Scientist: The target is a VOC family protein from Flavobacteriia: MAHLPAWIEIPVTDLDRAENFYSSIMGIEFRRINLGNGLILSLFPTKPNEVGGALACLPSHYHPGETGPLVYLNTESVEACINLVEDAGGVVIVPLTQISEERGYMAVFRDSEGNRVGIMGSM

The starting binder is a nanobody, numbered sequentially along its chain: QVQLVESGGGLVQPGGSLRLSCAASGFTLSSYNVGWFRQDPGKEREFVAALFRLYNAAAYADSVKGRFTISRDNAKNTLYLQMNNPKPEDTAVYYCARRRGFGPQVEVEFYDYWGQGTQVTVSS

Folding the sequences together gives this model.
């Protein structure tokens, strides 16, 4: 069954800062792809059967901000992730919140670039 | 049925040039992310270049940037790799590949149709 979202881009103004932020809170490594039109993408690690995404840097086209769609990223532990957000340079907006015993937890933060981003996971 | 057939490989002198072709059948080449990979014996396939539909742009491995150019001819449904100023370390079997989907990932596991490969040997 196909997922409704097909691809996700998070706008950033400083790729090094944004990579450090997401790596710190989620324990992930990025791969950069420099496109010839000036767009640089830092790819979230994903498998071929998963919805993928990237941090996207092209100042004329990608503008971080806390308005617009709210994307929730998967994480193993929402608690571990949200507890690292402020030390990594973000701001906690919605703290650790249990959705239900079966559905797990969520939180919302402002990332290093100023975007509003959510996380979800079983813990 | 989907097929990718590479041609144009062979022996080339350092500083020369060689153009690889990949004839696609069973699908419209311009509707997919497509690319070139290469492989030394006993090693994993590595990314060389790709065309990305979503961004209407190309990306290159650092080791070939400025020397290799990926392109396509939609009328012939054919993908190309122009190899200028090849070096001995460019010696490899070169593969044409198609990605299902439109993401810009260049890892081998995102590509699910492959040609048979064509050998390029750069003399030392």
């Amino acid at each position: 069954m196909a997922h409704l979202p097909a691809w996700i881009e998070i706008p950033v103004t400083d790729l090094d800062r944004a990579e450090n932020f997401y790596s710190s809170i989620m324990g992930i490594e990025f791969r950069r792809i420099n496109l010839g039109n000036g767009l640089i993408l830092s790819l979230f690690p994903t498998k071929p059967n998963e919805v993928g995404g990237a941090l996207a840097c092209l100042p004329s086209h990608y503008h971080p901000g806390e308005t617009g769609p709210l994307v929730y990223l998967n994480t193993e532990s929402v608690e571990a992730c949200i507890n690292l957000v402020e030390d990594a340079g973000g701001v906690v907006i919605v703290p650790l919140t249990q959705i239900s015993e079966e559905r797990g937890y969520m939180a919302v933060f402002r990332d290093s670039e100023g975007n509003r981003v959510g996380i979800m996971g079983s813990m | 049925q989907v097929q990718l057939v590479e041609s144009g490989g062979g022996l080339v002198q350092p500083g020369g040039s060689l153009r690889l072709s990949c004839a696609a059948s069973g699908f419209t080449l311009s509707s997919y992310n497509v690319g070139w990979f290469r492989q030394d014996p006993g090693k994993e396939r590595e990314f060389v270049a790709a065309l990305f539909r979503l961004y209407n742009a190309a990306a290159y491995a650092d080791s070939v940037k400025g020397r290799f150019t990926i392109s396509r001819d939609n009328a012939k449904n054919t993908l190309y790799l122009q190899m200028n100023n090849p070096k001995p370390e460019d010696t490899a079997v070169y593969y044409c590949a198609r990605r299902r989907g439109f993401g810009p990932q260049v890892e081998v596991e995102f590509y699910d149709y492959w040609g048979q490969g064509t050998q390029v040997t750069v003399s030392s």

How does it sit?

Colleague: It engages through CDR2 and CDR3. In CDR2, Tyr55 hydrogen-bonds to the target's Trp7 and Glu9 and lies against Leu35, Leu39 and Leu41, while Phe52 and Ala57 also meet Leu35. CDR3 stretches from the target's Ala6 and Trp7, past Arg31, to Lys47 and Pro48. All structures and binding effects here are computed predictions, not measurements. The best design so far serves as the template for each trial.

Scientist: What is the verdict on G103R/F110Y?

Colleague: Strongly detrimental, by prediction. In CDR3, Gly103 has no steady contact, and Phe110 rests on the target's Lys47 and Pro48. The variant adds a long cationic chain and a hydroxyl, but it has no reliable pose to show which is tolerated less.

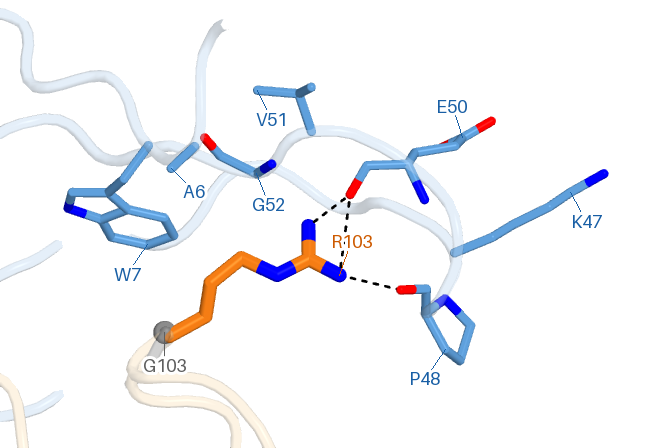
G103R near the target's Trp7, Lys47 and Pro48, with the old side chain gray, the new one orange and target residues blue. In every panel, a dashed line is a polar contact in that particular model; the text follows the consensus of the predictions, so the two can differ.

Scientist: Does G103R/E107I leave binding unchanged?

Colleague: No, predicted binding falls sharply, and the placement is uncertain. The binder loses Glu107's salt bridge to the target's Arg31 while gaining a positive charge, which may be a poor combination near that arginine.

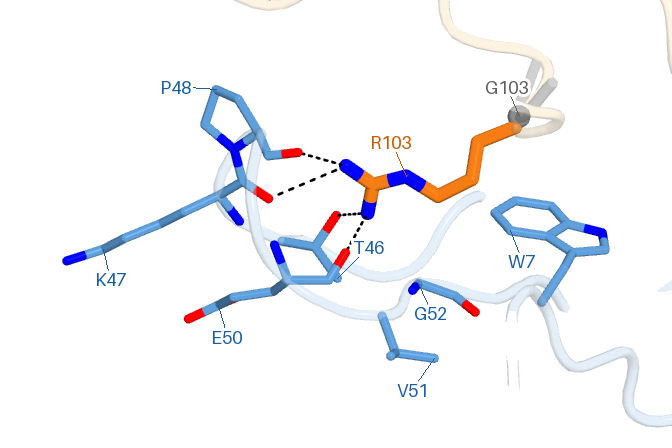
G103R beside the target's Trp7, Thr46 and Lys47.

Scientist: Which way does R53V/F102P shift affinity?

Colleague: Upward, the prediction says, so this becomes the template. Position 53 in CDR2 makes no steady contact either way. Phe102 covers the target's Ala6 and Trp7, whereas proline keeps only Ala6, and the binder's Pro104 gains the target's Leu43. Proline may stiffen CDR3 helpfully, though the two effects cannot be separated.

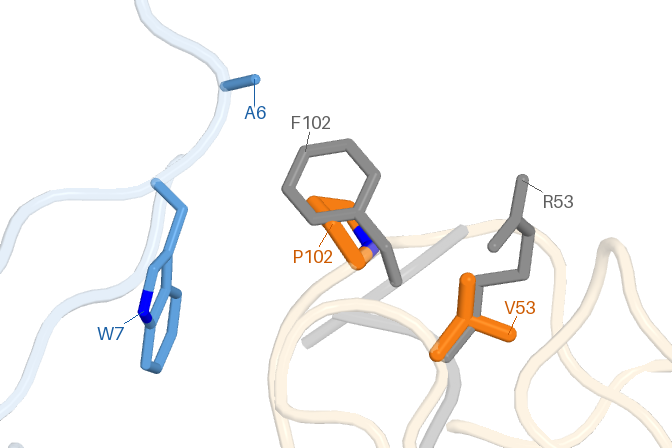
F102P and R53V, with the target's Ala6 and Trp7.

Scientist: Suppose P102L/F110W were present. Would the binder be poorer?

Colleague: Yes, much poorer in the model, with no dependable pose. Leucine gives up proline's rigidity by the target's Ala6, and tryptophan may be too bulky where Phe110 meets the target's Lys47 and Pro48.

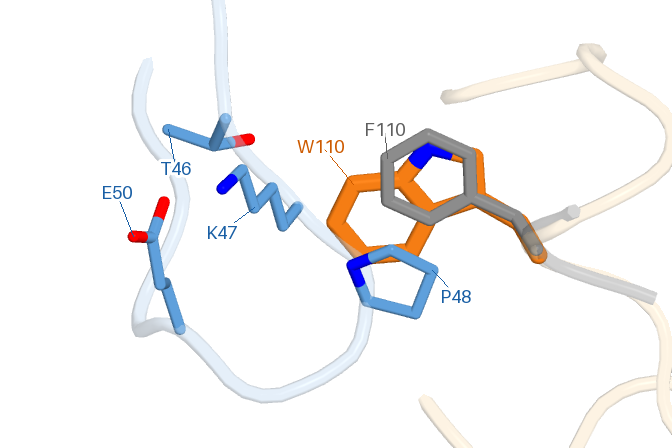
F110W by the target's Lys47 and Pro48.

Scientist: Your verdict on Y55F/E107K?

Colleague: Predicted to be very harmful, and no convincing complex forms. Phenylalanine lacks the hydroxyl Tyr55 can offer the target's Trp7 and Glu9, and lysine puts a like charge where Glu107 pairs with the target's Arg31. Either could be responsible.

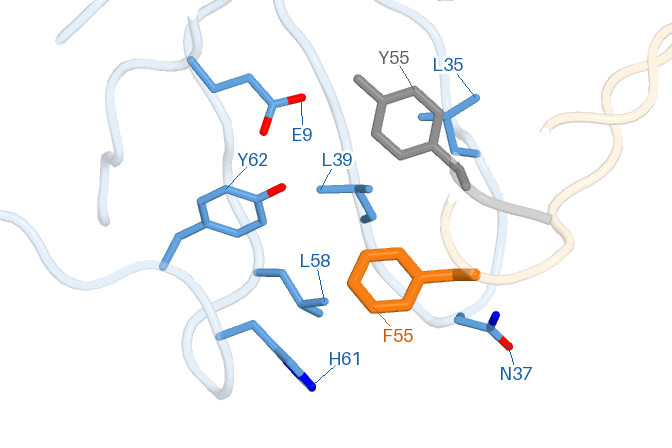
Y55F near the target's Glu9, Leu35 and Leu39.

Scientist: Is binding the same with F52L/Y55I/E109F?

Colleague: No, computed binding drops steeply, leaving the pose unresolved. CDR2 loses both aromatic rings that lie on the target's Leu35, along with Tyr55's hydrogen bonds. Meanwhile a hydrophobic ring replaces Glu109, which touches the target's Pro48.

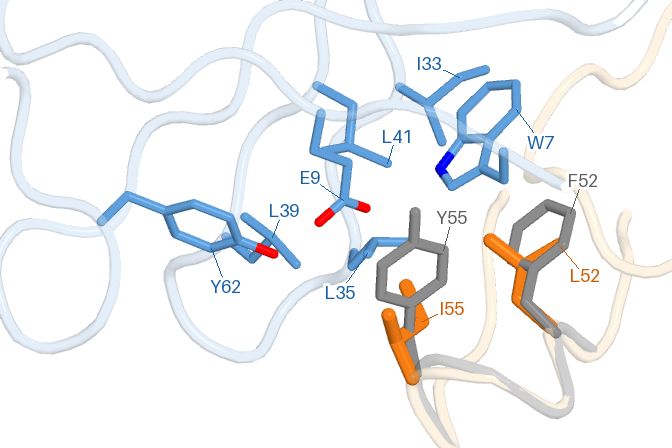
Y55I and F52L overlaid on the template's pose, near the target's Trp7, Glu9 and Leu35.

Scientist: Predict the direction for Y55F/G103I/F110I.

Colleague: Affinity likely drops a long way, and the model cannot place the binder reliably. The Tyr55 hydroxyl goes, a branched residue replaces a glycine that only grazes the target's Trp7, and the ring against the target's Lys47 and Pro48 disappears.

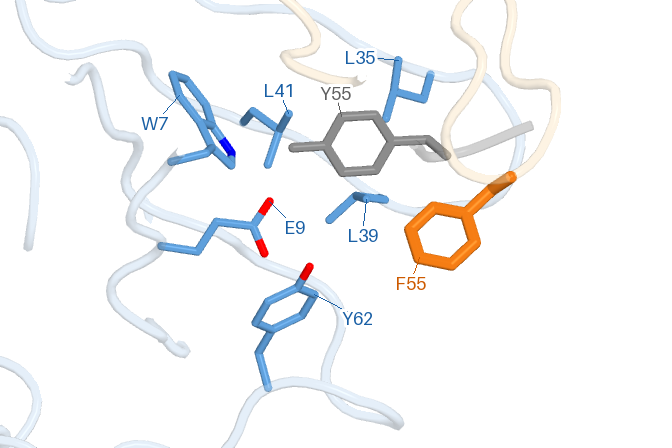
Y55F overlaid on the template's pose, facing the target's Trp7 and Glu9.

Scientist: With Q105E/E107I, would it be a poorer binder?

Colleague: No, a better one by prediction, and the new template. Gln105 lies against the target's Trp7 and Leu43 and hydrogen-bonds to Thr46, while glutamate only brushes Leu43 and Thr46. Ile107 trades the salt bridge for packing against the target's Arg31, presumably along its hydrocarbon stem. The contacts do not explain the gain, but that bridge is evidently dispensable here.

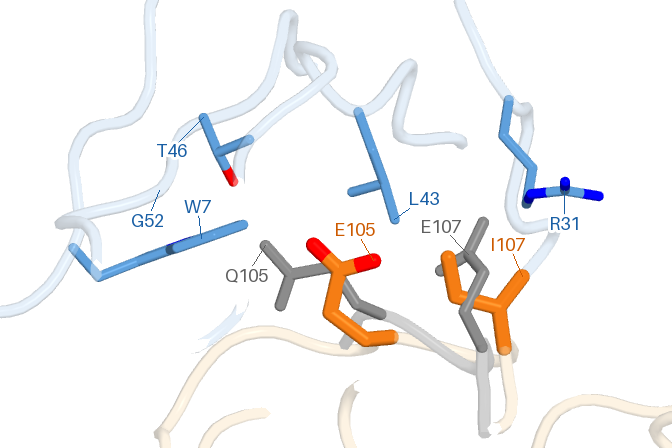
Q105E and E107I, with the target's Arg31, Leu43 and Thr46.

Scientist: What is the verdict on L54D/P104G/F110L?

Colleague: Heavily detrimental in the prediction, without a trustworthy pose. Leu54 in CDR2 contacts the target's Trp7, Pro104 fits against Trp7, Leu41 and Leu43, and Phe110 covers Lys47 and Pro48. A charge, a flexible glycine and a smaller side chain probably strip away too much hydrophobic contact.

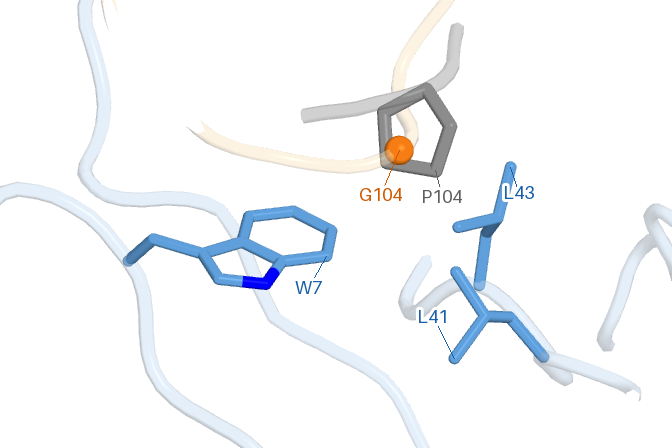
P104G by the target's Trp7, Leu41 and Leu43.

Scientist: Does Y55R/A57V/A59L leave binding as it is?

Colleague: No, predicted binding is far weaker, with no settled placement. Arginine could pair with the target's Glu9, but seems a poor match for the leucines around Tyr55. The larger residues at 57 and 59 may also crowd the target's strand around Leu35, which both alanines approach.

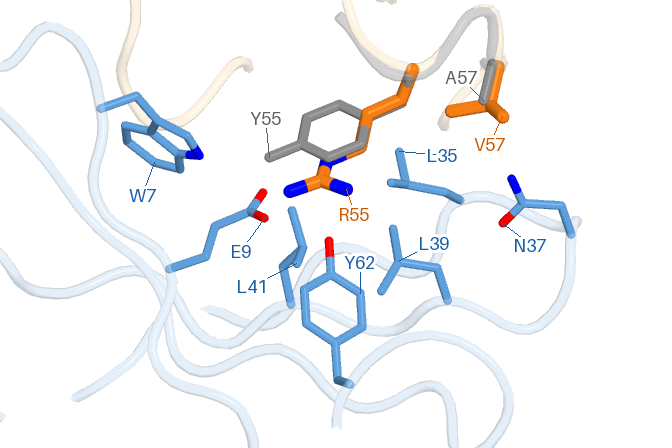
Y55R and A57V overlaid on the template's pose, near the target's Glu9, Leu35 and Leu39.

Scientist: Where does Y55S/P102T move affinity?

Colleague: Likely far downward, and the pose is uncertain. Serine keeps a hydroxyl but is probably too short to reach the target's Trp7 and Glu9 or cover its leucines. Threonine also removes the proline next to the target's Ala6.

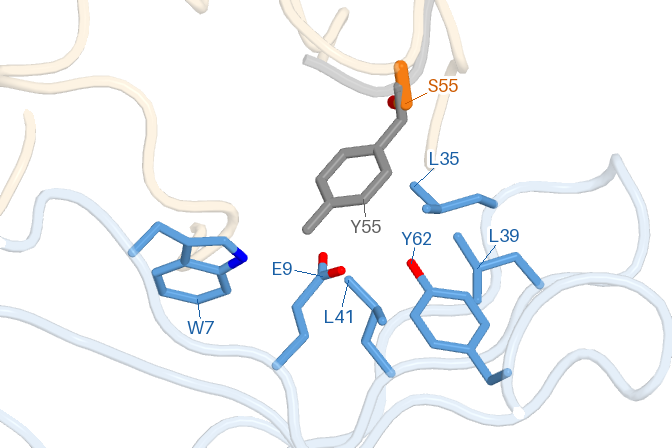
Y55S overlaid on the template's pose, with the target's Trp7, Glu9 and Leu41.

Scientist: Suppose it carried A59K/G103R/V108P. Would it bind more poorly?

Colleague: No, it is predicted to bind better, and it becomes the template. Where glycine skims the target's Trp7, Arg103 packs against Trp7 and Leu43 and hydrogen-bonds to Thr46 and the Phe44 backbone. Lys59, like the alanine, makes only glancing contact, and position 108 still has no steady partner. The binder's Pro104 gains the target's Leu35, and Glu105 forms a salt bridge with the target's Arg31.

Arg103 also sits close to that arginine, so Glu105 may offset the repulsion. Both earlier G103R variants lacked this glutamate, although they differ in other ways too.

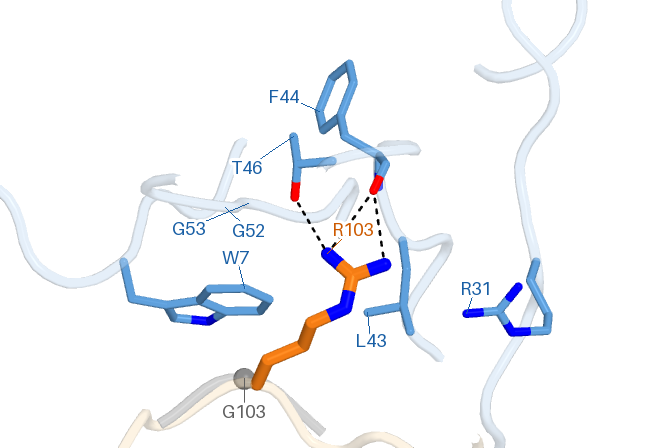
G103R among the target's Trp7, Arg31, Leu43, Phe44 and Thr46.

Scientist: And the verdict on V106T/F110Y?

Colleague: Detrimental, as modelled. Position 106 stays at the fringe, near the target's Ile33. Tyr110 keeps the target's Pro48 and hydrogen-bonds to the Thr46 backbone, but loses Lys47. The binder's Glu109 leaves Pro48, and Tyr55 loses its Trp7 bond and Leu41 packing. New contacts, from Tyr55 to the target's Tyr62 and from Leu54 to Trp7, apparently do not compensate.

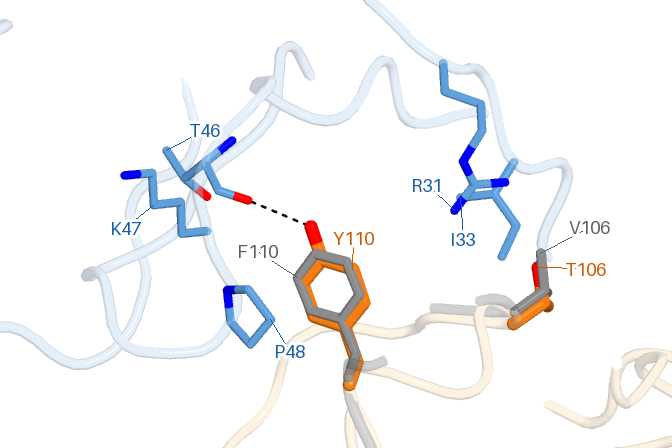
F110Y and V106T, with the target's Ile33, Thr46, Lys47 and Pro48.

Scientist: Is binding unchanged by L54P/I107A?

Colleague: No, it goes down greatly in the prediction. Pro54 loses leucine's light touch on the target's Trp7, and Ala107 no longer reaches Arg31. The binder's Arg103 shifts away from the target's Arg31, Leu43 and Phe44 to bond with the backbone of Thr46, Lys47 and Glu50. Extra hydrogen bonds seem a poor exchange for the lost packing.

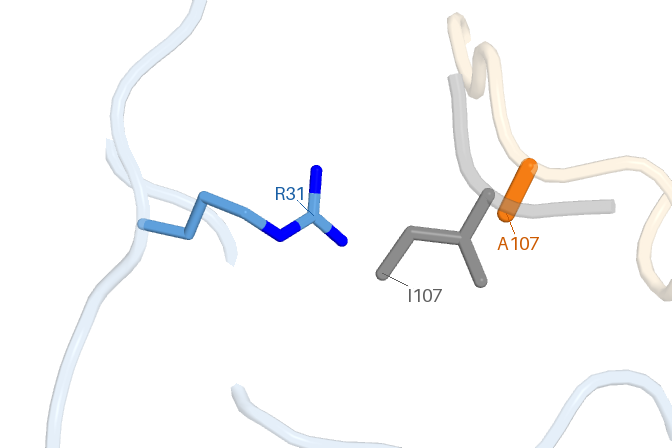
I107A opposite the target's Arg31.

Scientist: Which direction does R103V/F110L take affinity?

Colleague: Steeply downward is the expectation, with no credible pose. Valine cannot reproduce Arg103's side-chain hydrogen bonds to the target's Phe44 and Thr46, and leucine offers no flat ring to its Lys47 and Pro48.

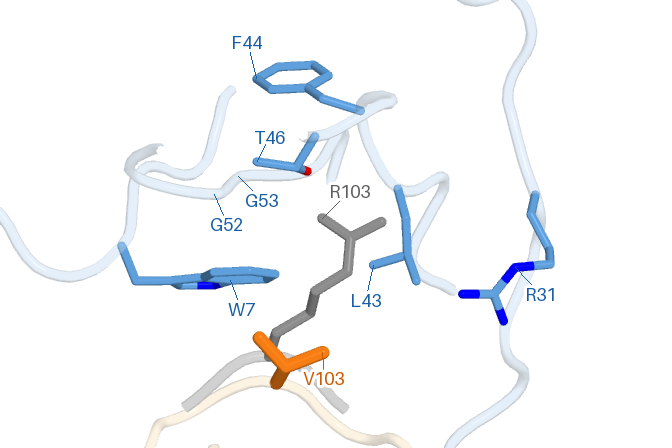
R103V near the target's Trp7, Leu43, Phe44 and Thr46.

Scientist: Would R103N/P104L make a poorer binder?

Colleague: Yes, a far poorer one by prediction, and it cannot be placed with confidence. Asparagine is polar but probably lacks arginine's reach. Leucine is hydrophobic but may not reproduce Pro104's compact fit against the target's Trp7, Leu35, Leu41 and Leu43.

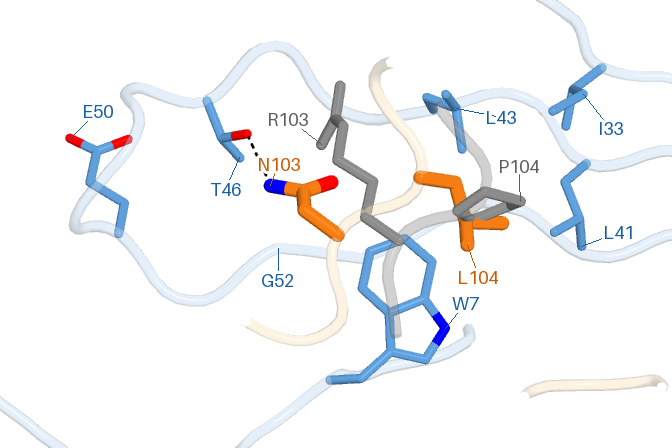
R103N and P104L, with the target's Trp7, Leu41, Leu43 and Thr46.

Scientist: What is the verdict on Y55E/F110Y?

Colleague: Severely detrimental, in the model. Glutamate would bring a negative charge next to the target's Glu9 and its leucines. Tyr110, by the target's Pro48, allowed a defined pose alongside V106T, so the lack of one here casts suspicion on Glu55.

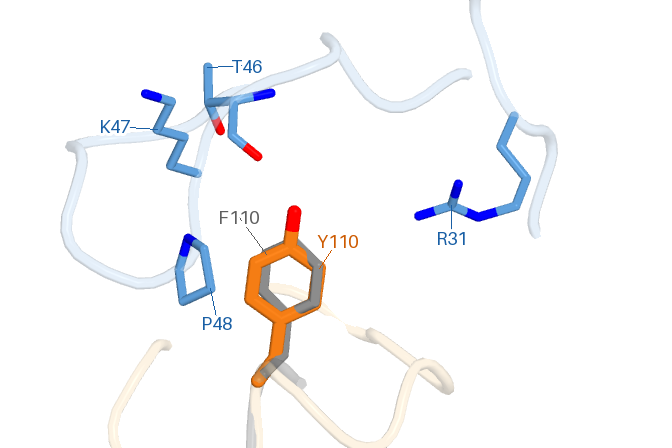
F110Y overlaid on the template's pose, by the target's Lys47 and Pro48.

Scientist: Does Y55F/P102G leave binding unchanged?

Colleague: No, computed binding falls a great deal, and the placement is unreliable. Phenylalanine keeps the ring but cannot make tyrosine's hydrogen bonds to the target's Trp7 and Glu9. Glycine removes Pro102's contact with Trp7 and probably loosens CDR3.

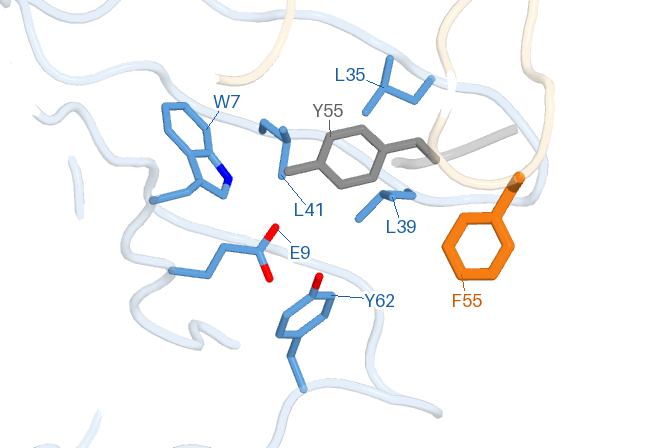
Y55F overlaid on the template's pose, among the target's Trp7, Glu9 and Leu35.

Scientist: Which design comes out best overall?

Colleague: The one carrying R53V/A59K/F102P/G103R/Q105E/E107I/V108P: QVQLVESGGGLVQPGGSLRLSCAASGFTLSSYNVGWFRQDPGKEREFVAALFVLYNAAKYADSVKGRFTISRDNAKNTLYLQMNNPKPEDTAVYYCARRRGPRPEVIPEFYDYWGQGTQVTVSS

It is predicted to bind far better than the starting design, with moderate confidence in the interface.

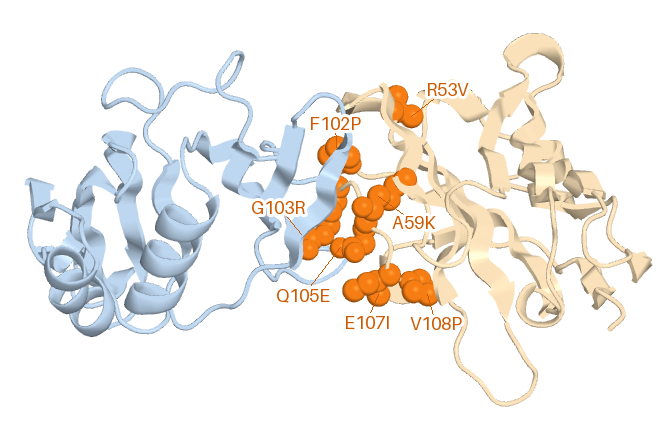
The whole final complex, with the target pale blue, the binder pale orange and the side chains that differ from the start as orange spheres.

Scientist: So what does this target want from a binder?

Colleague: The predictions favor covering the hydrophobic patch formed by its Trp7, Leu35, Leu39, Leu41 and Leu43. On the binder, that means aromatic Phe52, small Ala57, compact prolines at 102 and 104, and Tyr55, which combines packing with hydrogen bonds to the target's Trp7 and Glu9. They favor a long hydrogen-bond donor, Arg103, reaching the target's Phe44 and Thr46, with acidic Glu105 and hydrophobic Ile107 attending to its Arg31. Phe110 supplies a plain aromatic ring for the target's Lys47 and Pro48.

They argue against replacing Tyr55, Pro104 or Phe110, trimming Ile107, or trading packing for extra polar contacts, and Arg103 fares well only in designs with Glu105. Since every trial combines substitutions, these preferences are inferences about combinations, and no single residue's contribution is isolated.